# Reading an antibody interface with an Inhibitor I9 domain

The starting design is a 233-residue antibody Fv that sits against strands and neighboring loops of its target, an Inhibitor I9 domain-containing protein from Sclerotiniaceae. Every structure and every effect on binding here is computed, not measured.

Target: MPQYIITVGEDSTKSKAPEKYEAAVKDIKEKGGSVADEFDWGFIVNFPDDSISVSSIMENKTYETIEDGNGKVTTQNK

Starting design: VH: QVQLVQSGAEVKKPGASVKVSCKASGYTFGEYGMNWVRQAPRQGLEWMGMILLRSGATRYAQKFKDRVTMTRDTSTSTVYMELSSLRSEDTAVYYCARSDLYDTKLAFDYWGQGTLVTVSS VL: DIVMTQTPLSLSVTPGQPASISCRSSESLVDYRGNNKLYWYLHKPGQPPQLLIYLASNRQSGVPDRFSGSGSGTDFTLKISRVEAEDVGVYYCMQQLSLPYTFGGGTKVEIK

Modelled complex:
């Protein structure tokens, strides 16, 4: 199951915005993913193969960057 | 064999900047984060910030946010920490320390040898 | 910021005797998945810090089994069942639950 590293924006960290961070965790689960680990600045998530695209994940503006399992990095549109 | 080799000791005047390097070897550079931790004389350890090595994303402790910049050069497997507007209280040993972002433990499992930065008037 | 308080500040121990170090956090260190984001490091003279314990109770590879970590939430303990000469140094707890990551003030362990 491929893993993604997702950073949240600096104002969306668990320490600065716990409710927004928790909503991001819920968003991942609603999209069919699972949270493998969490940090103040983001989390590592698993998605089933072909269940989701990076562009679909990045529709949530809470996320700053996504690194996929091949090391490709996508940065949030401003 | 994992190694983190830091640049040599530096002596600086107040108001100057310092850039410390940390060259990594013995592992896949982009699969890890790099943290910077310092220790002032007779004081404990203080976390300064981190950089995710593949994305370049950084997080800095608020205390340093306006004065610190962390960068990496993936072609040389090297991380840099630059601290500007130096003050005498910035005299410390500065360490780089890696953390495995794909492994759930995320501990700082390997540390560089440390770089003494002395700020004196 | 999460404040990490270590006690005692120093220990003088006869070789072969046990040692115990306490670490208290100002907030719970339990993450969403139930892991305690608490770590122990040893800083020996002339060496960089080294990892001893991760996630409160797991020994890092290569760390002798005389070292053990326990505790949860806000109260954590590092124990050395039989202190040896090579255990001399300053022990630090650290939290990685919340930025900025913070260390305890350190506990200096010496041989008497």
């Amino acid at each position: 199951m491929p893993q993604y590293i997702i950073t949240v924006g600096e104002d969306s960290t668990k320490s600065k915005a716990p409710e927004k961070y928790e909503a991001a965790v819920k968003d991942i689960k609603e999209k069919g993913g699972s949270v493998a680990d969490e940090f103040d600045w983001g989390f590592i998530v698993n998605f089933p193969d072909d269940s989701i695209s990076v562009s679909s994940i990045m529709e949530n503006k809470t996320y700053e960057t996504i690194e996929d399992g091949n090391g490709k990095v996508t940065t949030q549109n401003k | 064999q994992v190694q983190l080799v830091q640049s040599g000791a530096e002596v600086k005047k107040p108001g100057a900047s310092v850039k410390v390097s940390c060259k990594a070897s013995g592992y896949t550079f982009g699969e890890y984060g790099m943290n910077w931790v310092r220790q002032a004389p007779r004081q404990g350890l203080e976390w300064m910030g981190m950089i995710l090595l593949r994305s370049g994303a950084t997080r800095y402790a608020q205390k340093f946010k306006d004065r610190v910049t962390m960068t990496r050069d993936t072609s040389t497997s090297t991380v840099y920490m630059e601290l500007s507007s130096l003050r005498s209280e910035d005299t410390a040993v500065y360490y780089c320390a890696r953390s495995d972002l794909y492994d759930t433990k995320l501990a700082f499992d390997y540390w560089g040898q440390g770089t003494l930065v002395t700020v004196s008037s | 910021d999460i404040v990490m308080t270590q006690t005692p500040l120093s220990l003088s121990v006869t070789p072969g005797q046990p040692a115990s170090i306490s670490c208290r956090s100002s907030e719970s260190l339990v993450d969403y998945r139930g892991n305690n984001k608490l770590y122990w490091y040893l800083h020996k003279p002339g060496q960089p810090p080294q990892l001893l314990i991760y996630l409160a109770s797991n020994r890092q590879s290569g760390v002798p089994d005389r070292f053990s970590g326990s505790g949860s939430g806000t109260d954590f303990t590092l124990k050395i069942s039989r202190v040896e000469a090579e255990d001399v140094g300053v022990y630090y707890c650290m939290q990685q639950l919340s930025l900025p990551y913070t260390f305890g003030g350190g506990t200096k362990v010496e041989i008497k």

Numbering is sequential along each chain and follows no antibody scheme. Heavy-chain M50, L52, R59 and L101 gather around target W41, along with light-chain L99 and Y101. Heavy-chain R54, R59 and K65 form salt bridges with target E67, E64 and E10, respectively, while CDR-L1 lies along target A36 to E38. Each trial modifies the incumbent, the best design so far, and is compared with it.

## Trial 1: light-chain S98V

Light-chain S98, in CDR-L3, only grazes target S15 and D40. Swapping in valine is predicted to give an about equally good binder, so the incumbent stays. Valine rests against target S15, but nonpolar contact with this small polar residue apparently adds little.

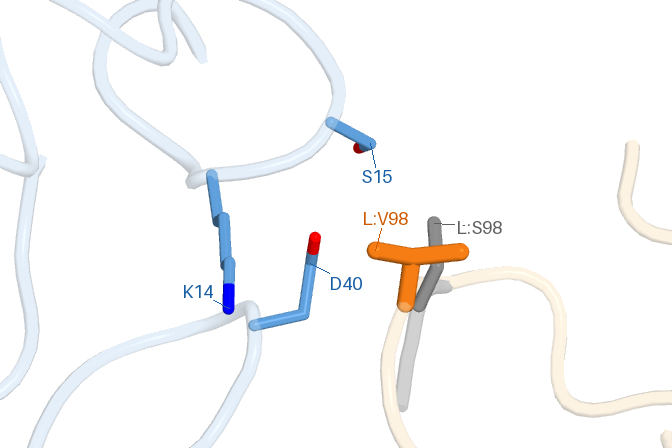
Light-chain S98V near target K14, S15 and D40, with the old side chain gray, the new one orange and target residues blue. Each close-up shows one of several predicted models, with close polar atoms joined by dashes; only those that persist from model to model count as bonds in the text.

## Trial 2: heavy-chain A57V

Heavy-chain A57, in CDR-H2, hardly reaches target E64. The model suggests that valine leaves affinity far higher, and A57V is carried forward. V57 meets target T7, probably filling space against the strand that alanine leaves open. Light-chain Y32 also gains contact with target K14, Y21 and E22, so the benefit may not be purely local.

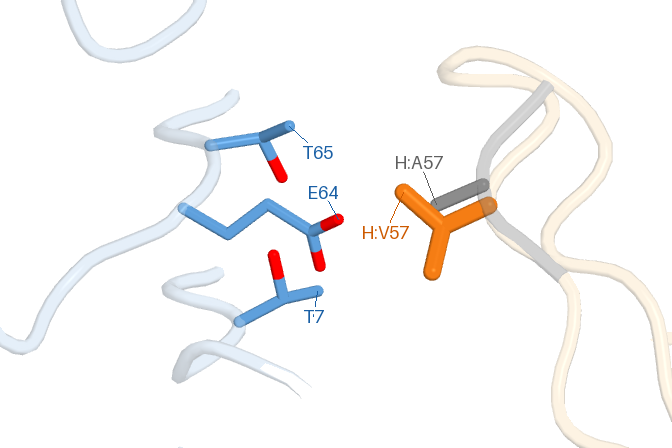
Heavy-chain A57V with target T7, E64 and T65.

## Trial 3: heavy-chain R59N

Heavy-chain R59, in CDR-H2, hydrogen-bonds to the backbone of target V8, touches E10 and pairs with E64. The R59N form is predicted to grip far less tightly and is dropped. It has no reliable modelled pose, but asparagine presumably lacks the reach and charge to replace those interactions.

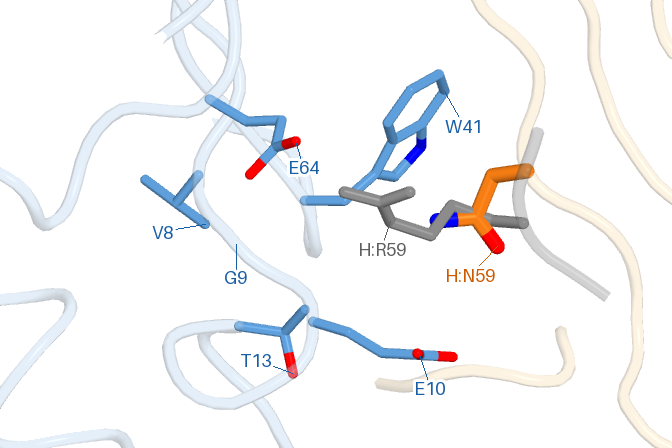
Heavy-chain R59N with target residues including V8, E10, W41 and E64.

## Trial 4: heavy-chain L52W

Heavy-chain L52, in CDR-H2, leans on target W41. Swapping in tryptophan is expected to make a far weaker binder, so leucine stays. The variant cannot be placed with confidence. One plausible reason is that a second large ring does not fit beside target W41.

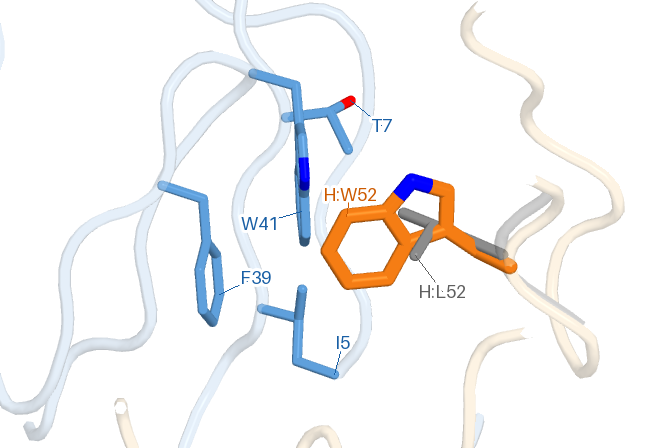
Heavy-chain L52W laid onto the earlier design's pose, with target I5, T7, F39 and W41.

## Trial 5: heavy-chain S55N and Y102L, light-chain K37V

Heavy-chain S55 (CDR-H2) touches target V73, and heavy-chain Y102 (CDR-H3) contacts target I5 and hydrogen-bonds to E67. Light-chain K37 (CDR-L1) pairs with target D37 and bonds to the backbone of E38.

The model suggests that these changes leave affinity far lower, and none is kept. No dependable pose emerges. Leucine and valine cannot make the old polar side-chain bonds, which may matter, but no change can be blamed individually.

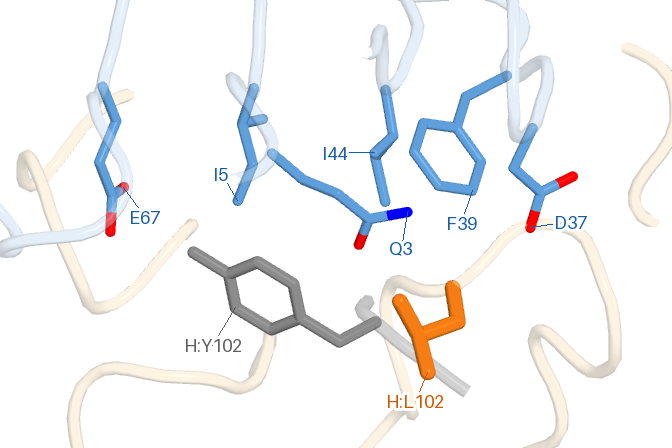
Heavy-chain Y102L laid onto the earlier design's pose, with target residues including Q3, I5, I44 and E67.

## Trial 6: light-chain L97D

Light-chain L97, in CDR-L3, makes only glancing contact with target K14 and D40. The L97D form is predicted to grip more tightly and becomes the incumbent. Aspartate forms a salt bridge with target K14, likely a better use of this polar spot than a loosely placed leucine. Heavy-chain K65 also no longer sits near the like charge of target K16.

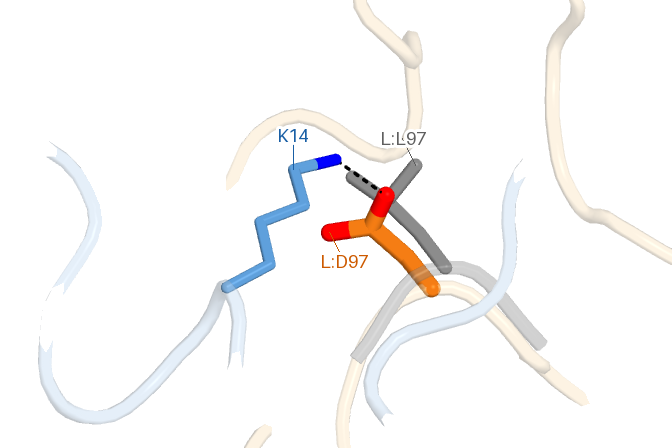
Light-chain L97D with target K14.

## Trial 7: heavy-chain S55D, light-chain V30L and Y32W

Heavy-chain S55 touches target V73. In CDR-L1, light-chain V30 grazes target K14, while light-chain Y32 contacts target K14, Y21 and E38, bonding to E38 through its own backbone.

Swapping in all three is predicted to give a far weaker binder, and the incumbent stands. Heavy-chain D55 adds a hydrogen bond to target T65, and light-chain L30 finds no steady partner. Light-chain W32 contacts target V35 and E38 but leaves K14 and Y21. Extra bulk may shift CDR-L1, or the aspartate may suit the acidic surface poorly.

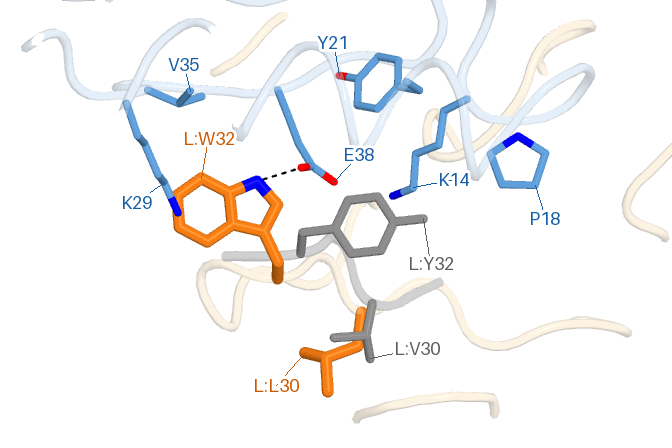
Light-chain Y32W and V30L with target residues including K14, Y21, V35 and E38.

## Trial 8: heavy-chain S55F, light-chain V30A and R33Q

Heavy-chain S55 sits against target V73, and light-chain V30 skims target K14. Light-chain R33, in CDR-L1, hydrogen-bonds to the backbone of target V35 and A36 and lies against A36 and E38.

The model puts affinity far lower, so the set is discarded. Light-chain Q33 bonds to target E38 in place of those backbone groups, and target W41 loses its heavy-chain L101 contact and light-chain Y101 bond. Heavy-chain F55 still touches target V73. Its bulk and the lost positive charge are both possible causes.

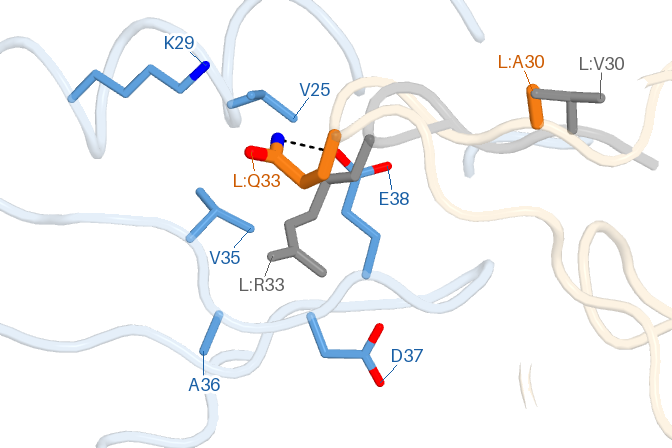
Light-chain R33Q and V30A with target residues including V35, A36, D37 and E38.

## Trial 9: light-chain R33K

Here light-chain R33, with its bonds to the backbone of target V35 and A36, changes alone. The lysine form is predicted to grip about as tightly, and arginine stays. Lysine keeps the bond to target V35 and contact with A36 and E38, suggesting that either long, positive side chain serves.

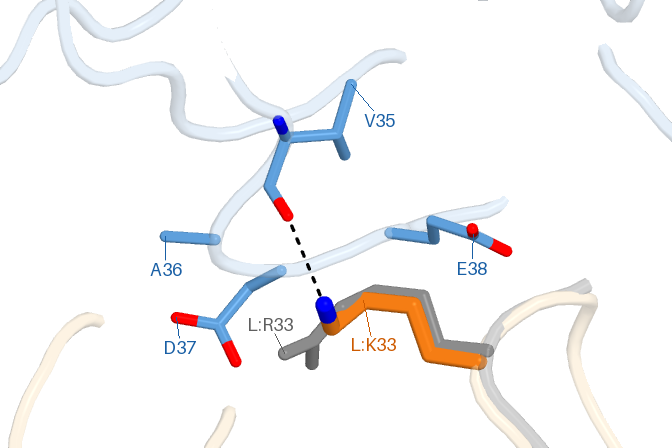
Light-chain R33K with target V35, A36, D37 and E38.

## Trial 10: heavy-chain L52I

Heavy-chain L52 flanks target W41. Swapping in its isomer is expected to make a weaker binder, so leucine remains. Isoleucine still touches target W41, and the contacts do not explain the loss. Branching closer to the backbone may fit less well.

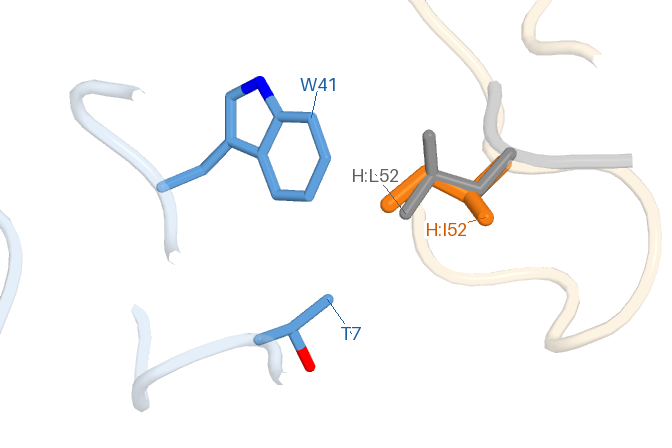
Heavy-chain L52I with target T7 and W41.

## Trial 11: light-chain L99F

Light-chain L99, in CDR-L3, nestles against target D40 and W41, and its backbone bonds to D40. The model suggests that phenylalanine leaves affinity far lower, and it is not kept.

Those local contacts survive, but target W41 loses heavy-chain L101 and its bond to light-chain Y101, while gaining heavy-chain V57 and R59. The larger ring probably disturbs how the tryptophan is seated.

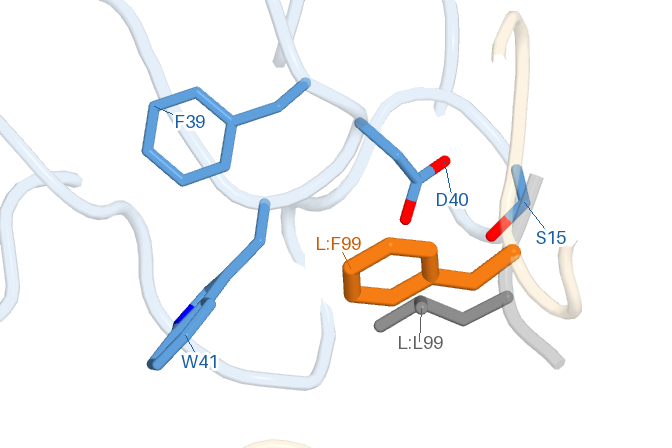
Light-chain L99F with target S15, F39, D40 and W41.

## Trial 12: light-chain R33D

This change reverses the charge of light-chain R33, which lies along target V35 to E38. The aspartate form is predicted to grip less tightly, so the incumbent holds. The backbone bonds disappear, and a negative charge now sits near target E38, where repulsion is likely.

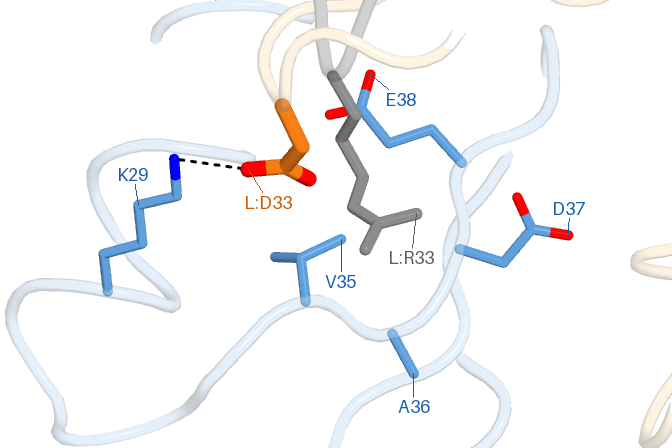
Light-chain R33D with target K29, V35, A36, D37 and E38.

## Trial 13: heavy-chain S55T

Heavy-chain S55, beside target V73, gains a methyl group. Swapping in threonine is predicted to give a weaker binder, and serine stays. Contact with target V73 persists, while heavy-chain K65 again approaches target K16. The cause is unclear, though room may be limited here.

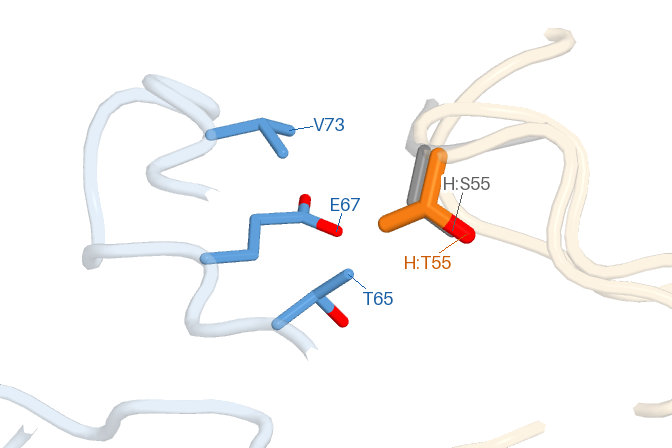
Heavy-chain S55T with target T65, E67 and V73.

## Trial 14: heavy-chain G30T, light-chain Y32S and Q96S

Heavy-chain G30 (CDR-H1) just brushes target E67. Light-chain Y32 contacts target K14, Y21 and E38, while light-chain Q96 (CDR-L3) has no consistent target partner.

The model suggests that the trio leaves affinity higher, and all three are carried forward. Only light-chain S32 steadily contacts the target, hydrogen-bonding to E38. Light-chain D31 is no longer close to that glutamate, and heavy-chain R59 gains a salt bridge with target E10. Better charge pairing may explain the gain, but no single change can take the credit.

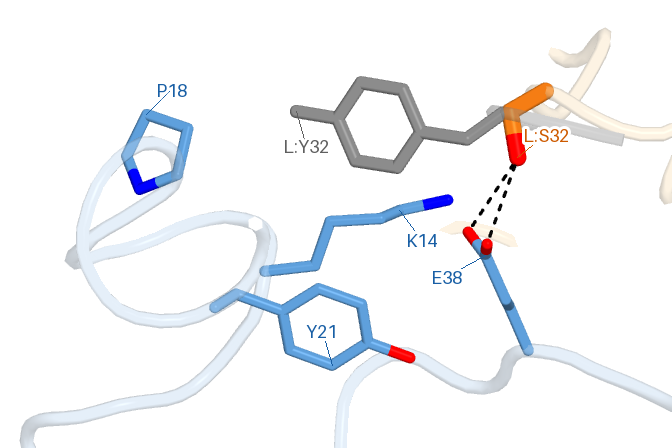
Light-chain Y32S with target K14, P18, Y21 and E38.

## Trial 15: heavy-chain M50V and K105R, light-chain Y101F

Heavy-chain M50 (CDR-H2) touches target W41, and light-chain Y101 (CDR-L3) hydrogen-bonds to it. Heavy-chain K105 (CDR-H3) pairs with target D37.

This form is predicted to grip less tightly and is set aside. Heavy-chain R105 keeps the salt bridge, and the other new residues both touch target W41. However, the tryptophan loses its hydrogen bond and its contacts with heavy-chain L52 and L101. That is a plausible cause, although the changes are not tested separately.

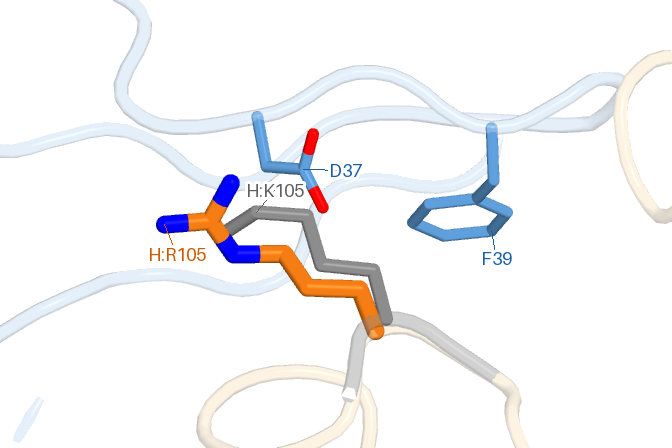
Heavy-chain K105R with target D37 and F39.

## The best design and what the target favors

The best design carries heavy-chain G30T and A57V with light-chain Y32S, Q96S and L97D. It is predicted to bind far better than the start, with a confidently modelled interface.

Final design: VH: QVQLVQSGAEVKKPGASVKVSCKASGYTFTEYGMNWVRQAPRQGLEWMGMILLRSGVTRYAQKFKDRVTMTRDTSTSTVYMELSSLRSEDTAVYYCARSDLYDTKLAFDYWGQGTLVTVSS VL: DIVMTQTPLSLSVTPGQPASISCRSSESLVDSRGNNKLYWYLHKPGQPPQLLIYLASNRQSGVPDRFSGSGSGTDFTLKISRVEAEDVGVYYCMQSDSLPYTFGGGTKVEIK

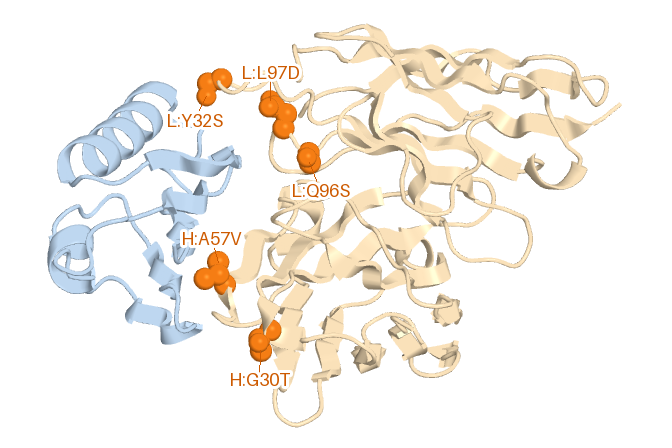
The whole final complex, with the target pale blue, the binder pale orange and side chains that differ from the start as orange spheres.

The predictions favor a closely fitted pocket for target W41, with leucines at heavy-chain 52 and light-chain 99, supported by heavy-chain M50 and L101 and a hydrogen bond from light-chain Y101. Nearby, they favor valine at heavy-chain 57 against target T7, and a small serine at heavy-chain 55.

Around that core, they favor complementary charge: arginine at heavy-chain 59 for target E10 and E64, arginine or lysine at light-chain 33 along target V35 to E38, and aspartate at light-chain 97 for target K14. Serine at light-chain 32 is supported only as part of a combination. They argue against larger rings or altered branching beside target W41, a short neutral residue at heavy-chain 59, and negative charge near target E38.